# Shaping a minibinder against a DinB-like protein

The target is a bacterial DinB-like domain-containing protein: MNTLLKYIIEELKNIQNGKIWIGSSYTSKLNSIDNSLVFKRPIKDMHSIAEIISHLTLWRNEALLKIKTGTGSKTDDCEENWLTNSKLQDKGWDTIKTEYDNTLTELITLLKEKDDSFLKKEYYDTDFKGNYEYSFLLNGMLQHDIYHLGQLGLIIKYLKQ

The starting design is a minibinder of 63 residues: SDDSDDDIIKFAEDLLNNPDKAKKLFSDPDARKKERGGLSGIDAQDFLGAVGMAHEILERRAN

A model of the two together, with the target as the first chain:
């Protein structure tokens, strides 16, 4: 039985590419802005679109690693958590966006082969230094996606001024 | 610019200029409900985005 996992997968898909209760999706927001602006911080202390997307990509890759191997490799203070806009510009927006989109595809592929008993299994969290259920990880990913989606919306509104 | 976009930007700037308000709104759901009730034309996603963004910016400034 994978009813809970199917629900989690659909919510991840909807937040990125579909309809959600709280507002518009990542794809909808990203389609609303000129790609020439993705490396611009609207004000000094506000992250750029590219910085947000790269940050999400890092933690999705960490989640994939936790699901595949039972442990992660990164802590909140790693350089990759917030790559500079200079490094992100060198990488290029098309590459950044493709890597982000691929994390969802990979996550769906890994989770669809599991049943709901997987949610009670544990992984070791290198950052929090303890064992946690995969239900905690996956729920955390949903919360993290919604949190940064609101920030992305504000960033875009500043950039359109 | 769009009038609703101007309102959310004004709200975000208000939080950035008022750290105690930003901290309260981040941690207290009753305060969020009361504040949002007075901000017609700002949807829940935009409101929460401004609260979260202001919190993170103000935390970085304090460090």
């Amino acid at each position: 039985m994978n009813t809970l996992l199917k629900y989690i997968i659909e919510e991840l898909k909807n937040i990125q590419n579909g309809k959600i209760w709280i507002g518009s999706s990542y794809t909808s927001k990203l389609n609303s802005i000129d790609n020439s602006l993705v490396f611009k911080r609207p004000i000094k202390d506000m992250h750029s679109i590219a910085e947000i997307i790269s940050h999400l990509t890092l933690w999705r890759n960490e989640a994939l690693l936790k699901i595949k191997t039972g442990t992660g490799s990164k802590t909140d203070d790693c350089e990759e958590n917030w790559l500079t806009n200079s490094k992100l510009q060198d990488k290029g927006w098309d590459t950044i966006k493709t890597e982000y989109d691929n994390t969802l595809t990979e996550l769906i592929t890994l989770l669809k082969e599991k049943d709901d008993s997987f949610l009670k299994k544990e992984y070791y969290d290198t950052d929090f230094k303890g064992n946690y259920e995969y239900s905690f990880l996956l729920n955390g990913m949903l919360q993290h996606d919604i949190y940064h989606l609101g920030q992305l919306g504000l960033i875009i509104k500043y950039l359109k001024q | 610019s769009d009038d609703s976009d101007d309102d959310i930007i004004k709200f975000a700037e208000d939080l950035l200029n008022n750290p105690d308000k930003a901290k309260k709104l981040f941690s207290d759901p009753d305060a969020r409900k009361k504040e949002r009730g007075g901000l017609s034309g700002i949807d829940a996603q935009d409101f929460l985005g401004a609260v979260g963004m202001a919190h993170e910016i103000l935390e970085r400034r304090a460090n």

The site centres on a target helix that presents Tyr147, Gln151, Leu154, Lys157 and Tyr158. Two target loops flank it, one around Ile22 and the other carrying Asp45, Met46 and His47. The binder meets this surface mainly with its first and fourth helices.

All structures and binding effects described here are computed predictions, not measurements. Each round makes one replacement in the template, meaning the best binder design so far.

## The fourth helix across the site

Round 1 makes Ala44→Leu in the binder's fourth helix, where alanine only grazes target Ile22. Predicted engagement of the target is essentially unchanged, and the template stays. The leucine packs against target Trp21 and Ile22, while binder Glu56 stops packing against target Tyr147. The gain and the loss may offset each other.

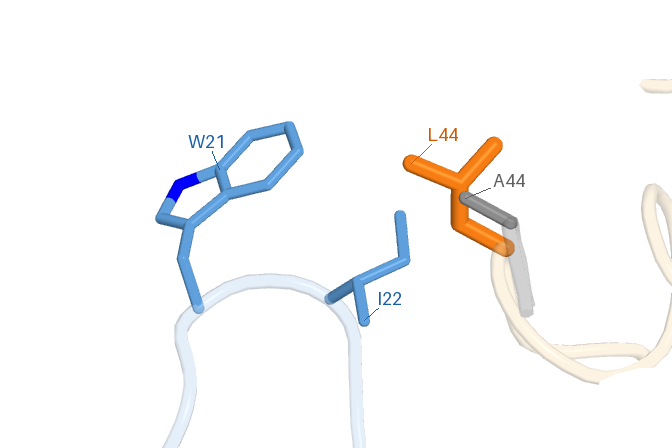
Ala44→Leu beside target Trp21 and Ile22, with the old side chain gray, the new one orange and target residues blue. Each close-up shows one of several predicted models, with close polar atoms joined by dashes; the discussion ignores those that don't recur across predictions.

Round 2 tries Ala50→Phe, at a position in faint contact with target Leu154. The variant is predicted to underperform the template by a wide margin. It cannot be placed on the target with confidence, so its contacts are unknown. Possibly the space that holds a methyl group has no room for an aromatic ring.

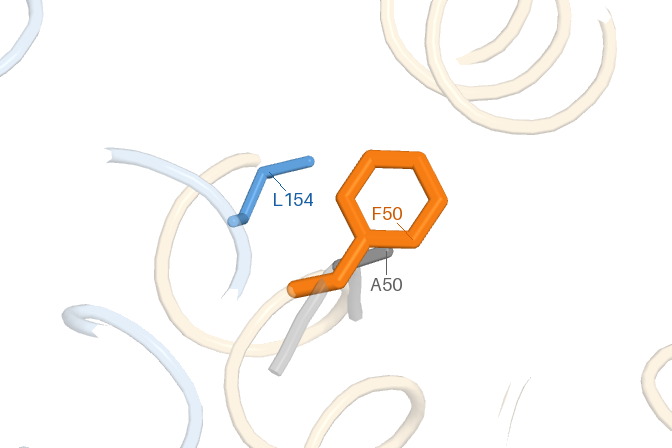
Ala50→Phe, shown with target Leu154.

Round 3 makes Gly52→Ser, where the glycine backbone hydrogen-bonds to target Tyr147. Against the target, the serine form is predicted to perform far better, and it becomes the template. Serine rests against target Tyr147 and hydrogen-bonds to Gln151. It probably fills a small gap beside the ring while offering the nearby amide a polar partner.

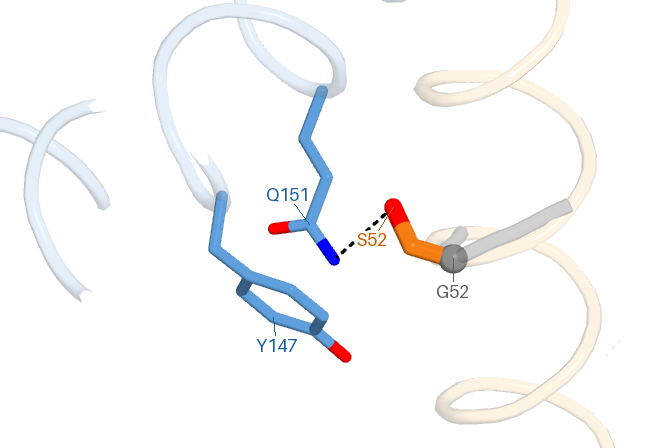
Gly52→Ser, shown with target Tyr147 and Gln151.

Round 4 tests Gly49→Ala, where glycine lightly touches target Gly150, Gln151 and Leu154. Modelled engagement holds about level, so glycine stays. The new methyl packs against target Gly150 and Leu154, and other contacts rearrange. Binder Ile8 takes over from Ala12 against target Leu154, for example, and binder Gln45 loses its hydrogen bond to the backbone of target Ser24. The result looks like an even exchange.

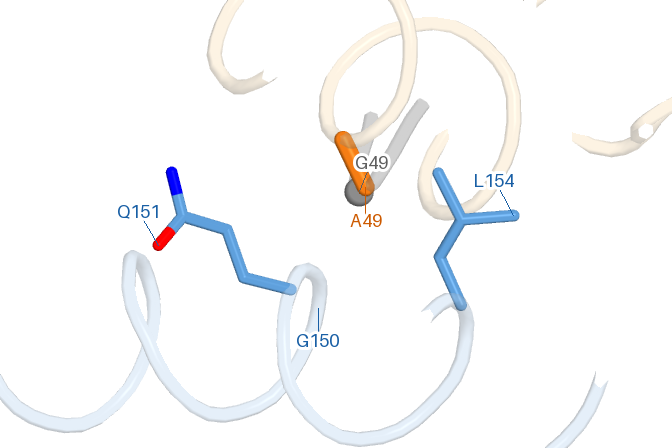
Gly49→Ala opposite target Gly150, Gln151 and Leu154.

Round 5 makes Gln45→Met. The glutamine lies against target Ile22 and Gly23 and hydrogen-bonds to target Lys29 and the Ser24 backbone. In predicted binding the variant roughly matches the template, which is retained. Methionine gives up both bonds and packs against target Ile22, Leu149 and Gly150, suggesting that nonpolar contact can stand in for polar contact here.

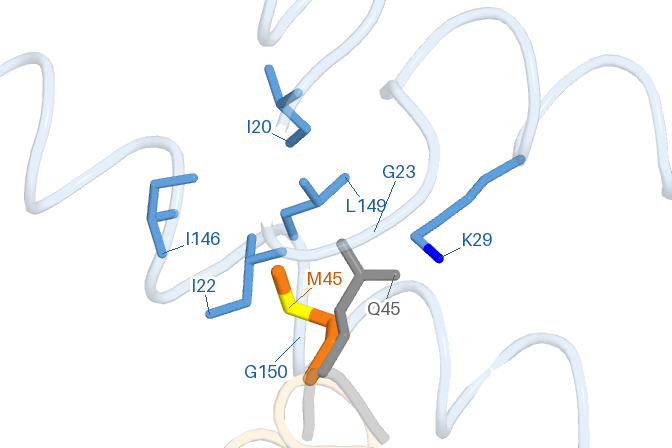
Gln45→Met among target residues including Ile22, Gly23, Lys29, Leu149 and Gly150.

Round 6 tries Arg60→Trp near the end of the helix, where arginine hydrogen-bonds to the backbone of target Asp45. The tryptophan form is computed to perform far worse than the template. Its ring lies against target Asp45, and the hydrogen bond is gone. The bulky, rigid indole may fit poorly beside this loop, although the contacts alone do not explain so large a drop.

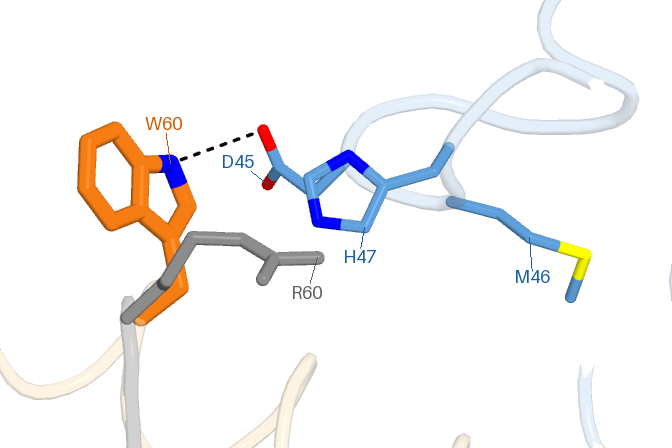
Arg60→Trp beside target Asp45, Met46 and His47.

## Around target Leu154 and Lys157

Round 7 moves to the binder's first helix with Ile8→Tyr. The isoleucine just brushes target Leu154 and Lys157. Predicted engagement wanes. Tyrosine packs against both residues, but binder Asp46 loses its salt bridge to target Lys157, and binder Ser52 its hydrogen bond to target Gln151. The larger ring seems to gain local contact at the expense of polar pairings elsewhere.

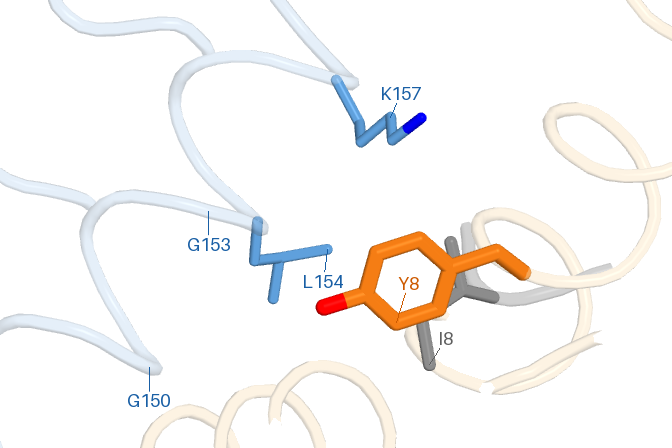
Ile8→Tyr with target Gly150, Gly153, Leu154 and Lys157.

Round 8 makes Met53→Trp in the fourth helix, where methionine nestles among target Met46, Gln151, Leu154 and Ile155. The variant falls far below the template in predicted binding. Tryptophan reaches target Ile43 and keeps Met46 and Leu154, but leaves Gln151 and Ile155. Binder Ser52, Glu56 and Ile57 also lose contacts. A flexible chain can probably follow this hollow between loop and helix in a way that a broad, flat ring cannot.

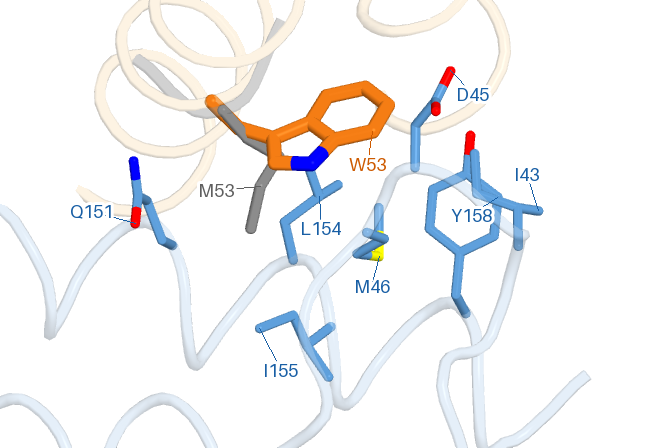
Met53→Trp among target residues including Ile43, Met46, Gln151, Leu154 and Ile155.

Round 9 tests Ile8→Val, again replacing the isoleucine that skims target Leu154 and Lys157. The valine form is predicted to perform better and becomes the template, carrying Ser52 with it. Valine packs against target Lys157, as binder Ile9 now does too. Taken with the tyrosine result, this suggests that less bulk lets the first helix settle against the lysine's hydrocarbon stem.

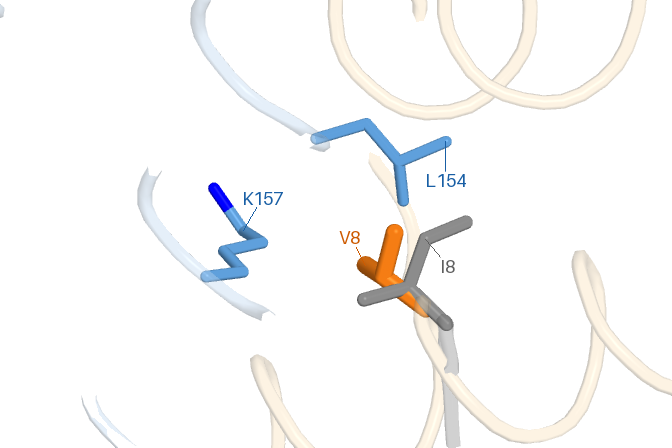
Ile8→Val beside target Leu154 and Lys157.

## The target's Asp45 loop and neighbouring helix

Round 10 makes Arg60→Tyr. In this template, arginine bonds to the backbone of target Asp45 and also leans on His47. Computed engagement stays about the same, and arginine is kept. Tyrosine packs against target Asp45, while binder Glu13 gains packing against target Tyr158. The arginine's hydrogen bond thus appears dispensable, which points to size or shape as the trouble with tryptophan.

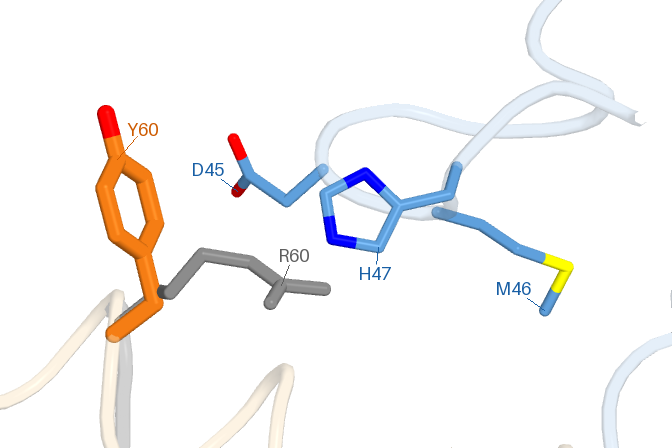
Arg60→Tyr beside target Asp45, Met46 and His47.

Round 11 tries Ser52→Ala, replacing the serine that touches target Tyr147 and hydrogen-bonds to Gln151. The variant is predicted to underperform the template severely. Alanine still meets the tyrosine but cannot make the side-chain bond, and binder Glu56 loses its packing against that ring. Since only the hydroxyl is removed, it is likely the source of much of serine's advantage.

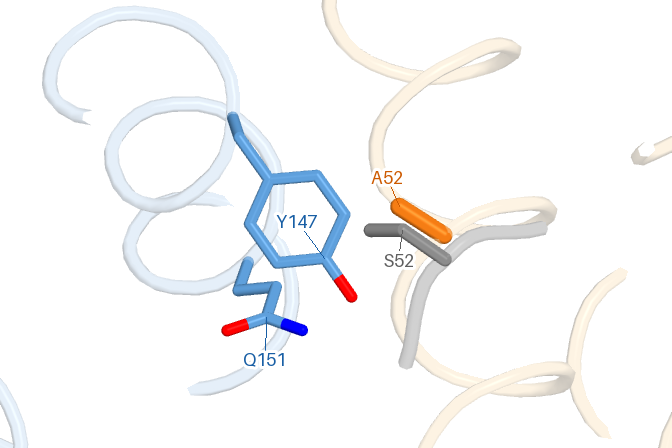
Ser52→Ala, shown with target Tyr147 and Gln151.

Round 12 makes Ile57→Pro, where isoleucine sits against target Asp45 and Met46. The proline form performs far worse than the template in the predictions. Proline keeps no stable contact and the binder shifts, bringing its Leu58 against target Asp45 and His47 and breaking the bond from binder Ser52 to target Gln151. Proline lacks the backbone NH that a helix relies on, so it probably distorts the fourth helix.

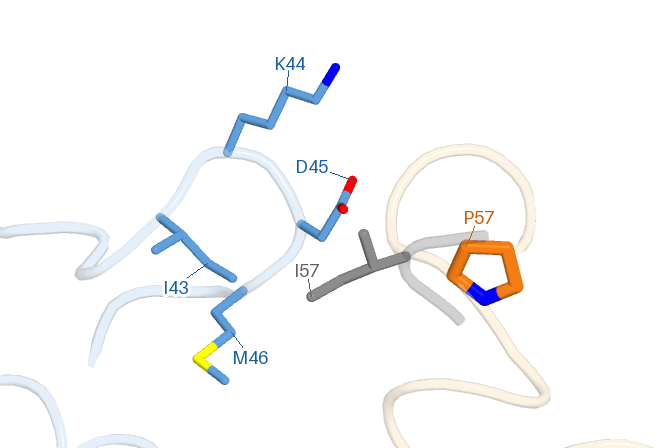
Ile57→Pro with target Ile43, Lys44, Asp45 and Met46.

## Along the target helix from Tyr147 to Lys157

Round 13 tests Phe26→Leu in the binder's second helix, where phenylalanine packs against target Tyr147. Modelled engagement weakens. Leucine makes no lasting contact with the target, and binder Ser52 loses its bond to target Gln151. The aromatic ring may supply the reach needed to touch the tyrosine and steady this region.

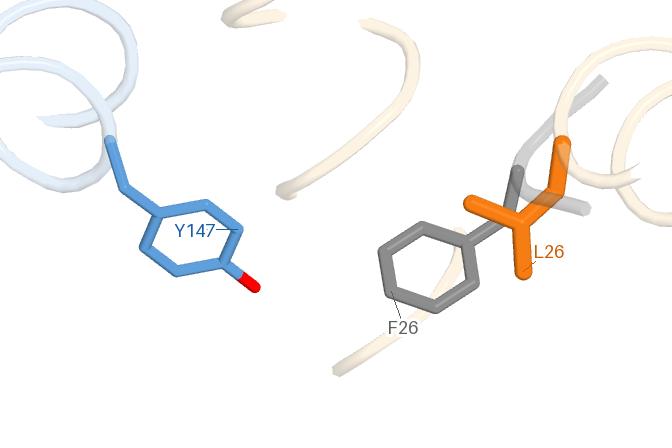
Phe26→Leu, shown with target Tyr147.

Round 14 makes Glu56→Phe in the fourth helix. The glutamate hydrogen-bonds to target Tyr147 and Gln151 and also lies against the tyrosine. The variant trails the template in predicted binding. Phenylalanine contacts target His47 instead, and the bond from binder Ser52 to target Gln151 disappears as well. Ring packing apparently does not repay the lost hydrogen bonds.

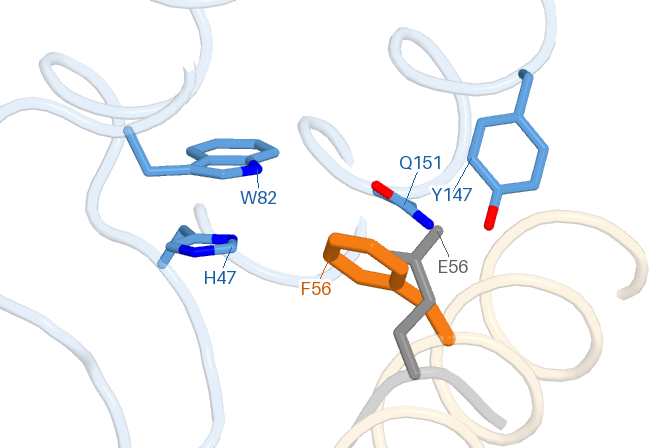
Glu56→Phe with target His47, Trp82, Tyr147 and Gln151.

Round 15 tries Ser52→Ile, returning to the serine that rests on target Tyr147 and bonds to Gln151. The isoleucine form is computed to perform far worse than the template. It packs against both target residues but has no hydroxyl to offer. As with alanine, nonpolar contact seems a poor substitute for the hydrogen bond, and the branched chain may also crowd the site.

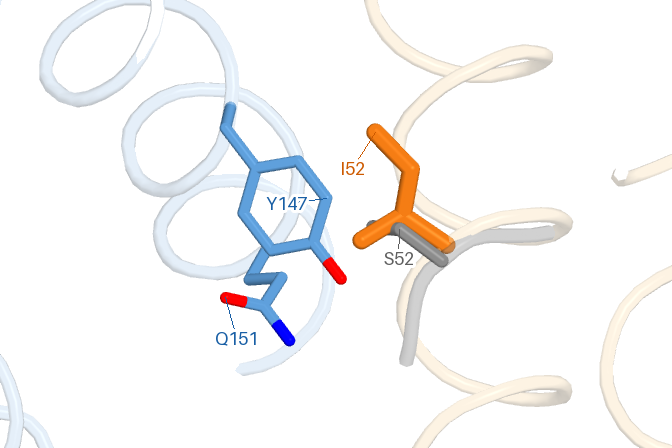
Ser52→Ile beside target Tyr147 and Gln151.

Round 16 makes Glu56→Asp, shortening the acid that packs against target Tyr147 and bonds to it and to Gln151. Predicted engagement strengthens, and this variant becomes the template. Aspartate preserves all those contacts, and binder Ser52 adds a backbone hydrogen bond to target Gln151. The shorter chain plausibly draws the helices closer and has less flexibility to lose on binding.

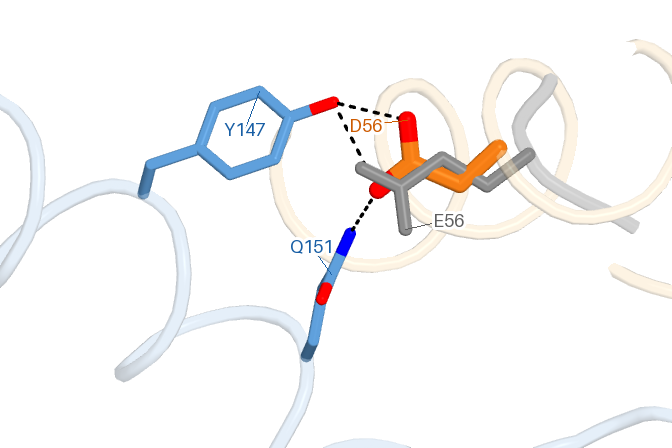
Glu56→Asp beside target Tyr147 and Gln151.

Round 17 tests Asp46→Ser in the fourth helix, where aspartate forms a salt bridge with target Lys157. The variant is predicted to roughly match the template, so aspartate remains. Serine scarcely reaches the lysine. The bridge may contribute little because binder Asp5 also pairs with that charge.

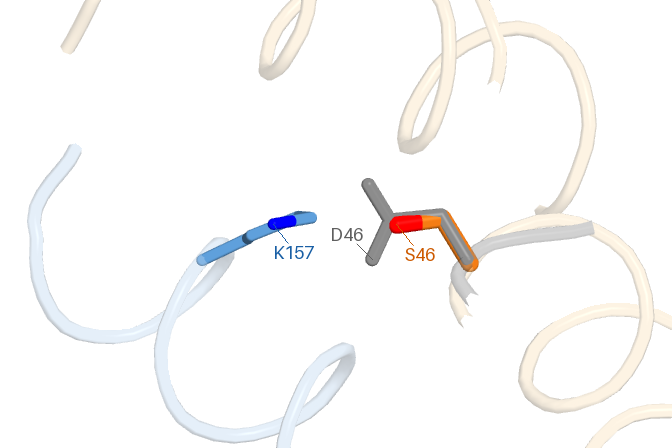
Asp46→Ser, shown with target Lys157.

## The interface as a whole

The best design combines Gly52→Ser, Ile8→Val and Glu56→Asp. It is predicted to bind far better than the starting design, and its interface is modelled with confidence.

Its sequence is: SDDSDDDVIKFAEDLLNNPDKAKKLFSDPDARKKERGGLSGIDAQDFLGAVSMAHDILERRAN

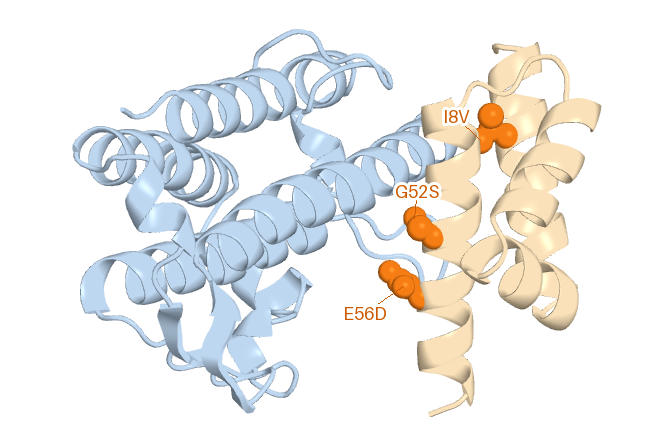
The final complex, with the target pale blue, the binder pale orange and the side chains that differ from the start as orange spheres.

The predictions favor short polar side chains facing target Tyr147 and Gln151. At binder position 52, serine far surpasses glycine, alanine and isoleucine. At position 56 they favor an acid, with aspartate ahead of glutamate.

Around this polar centre, they favor packing of the appropriate size. Binder Phe26 brings an aromatic ring to target Tyr147, flexible binder Met53 lies between target Met46 and Leu154, and binder Ile57 covers the target's Asp45 loop. At binder position 8, the compact valine suits target Lys157 best of the residues tried.

Binder positions 44, 45, 46 and 49 each tolerate the one replacement tested, and position 60 accepts arginine or tyrosine. The predictions disfavor large rings at binder positions 8, 50 and 53, tryptophan at 60, and proline at 57. Above all, they favor keeping the hydrogen bonds to target Gln151 over adding bulk for the sake of more contact.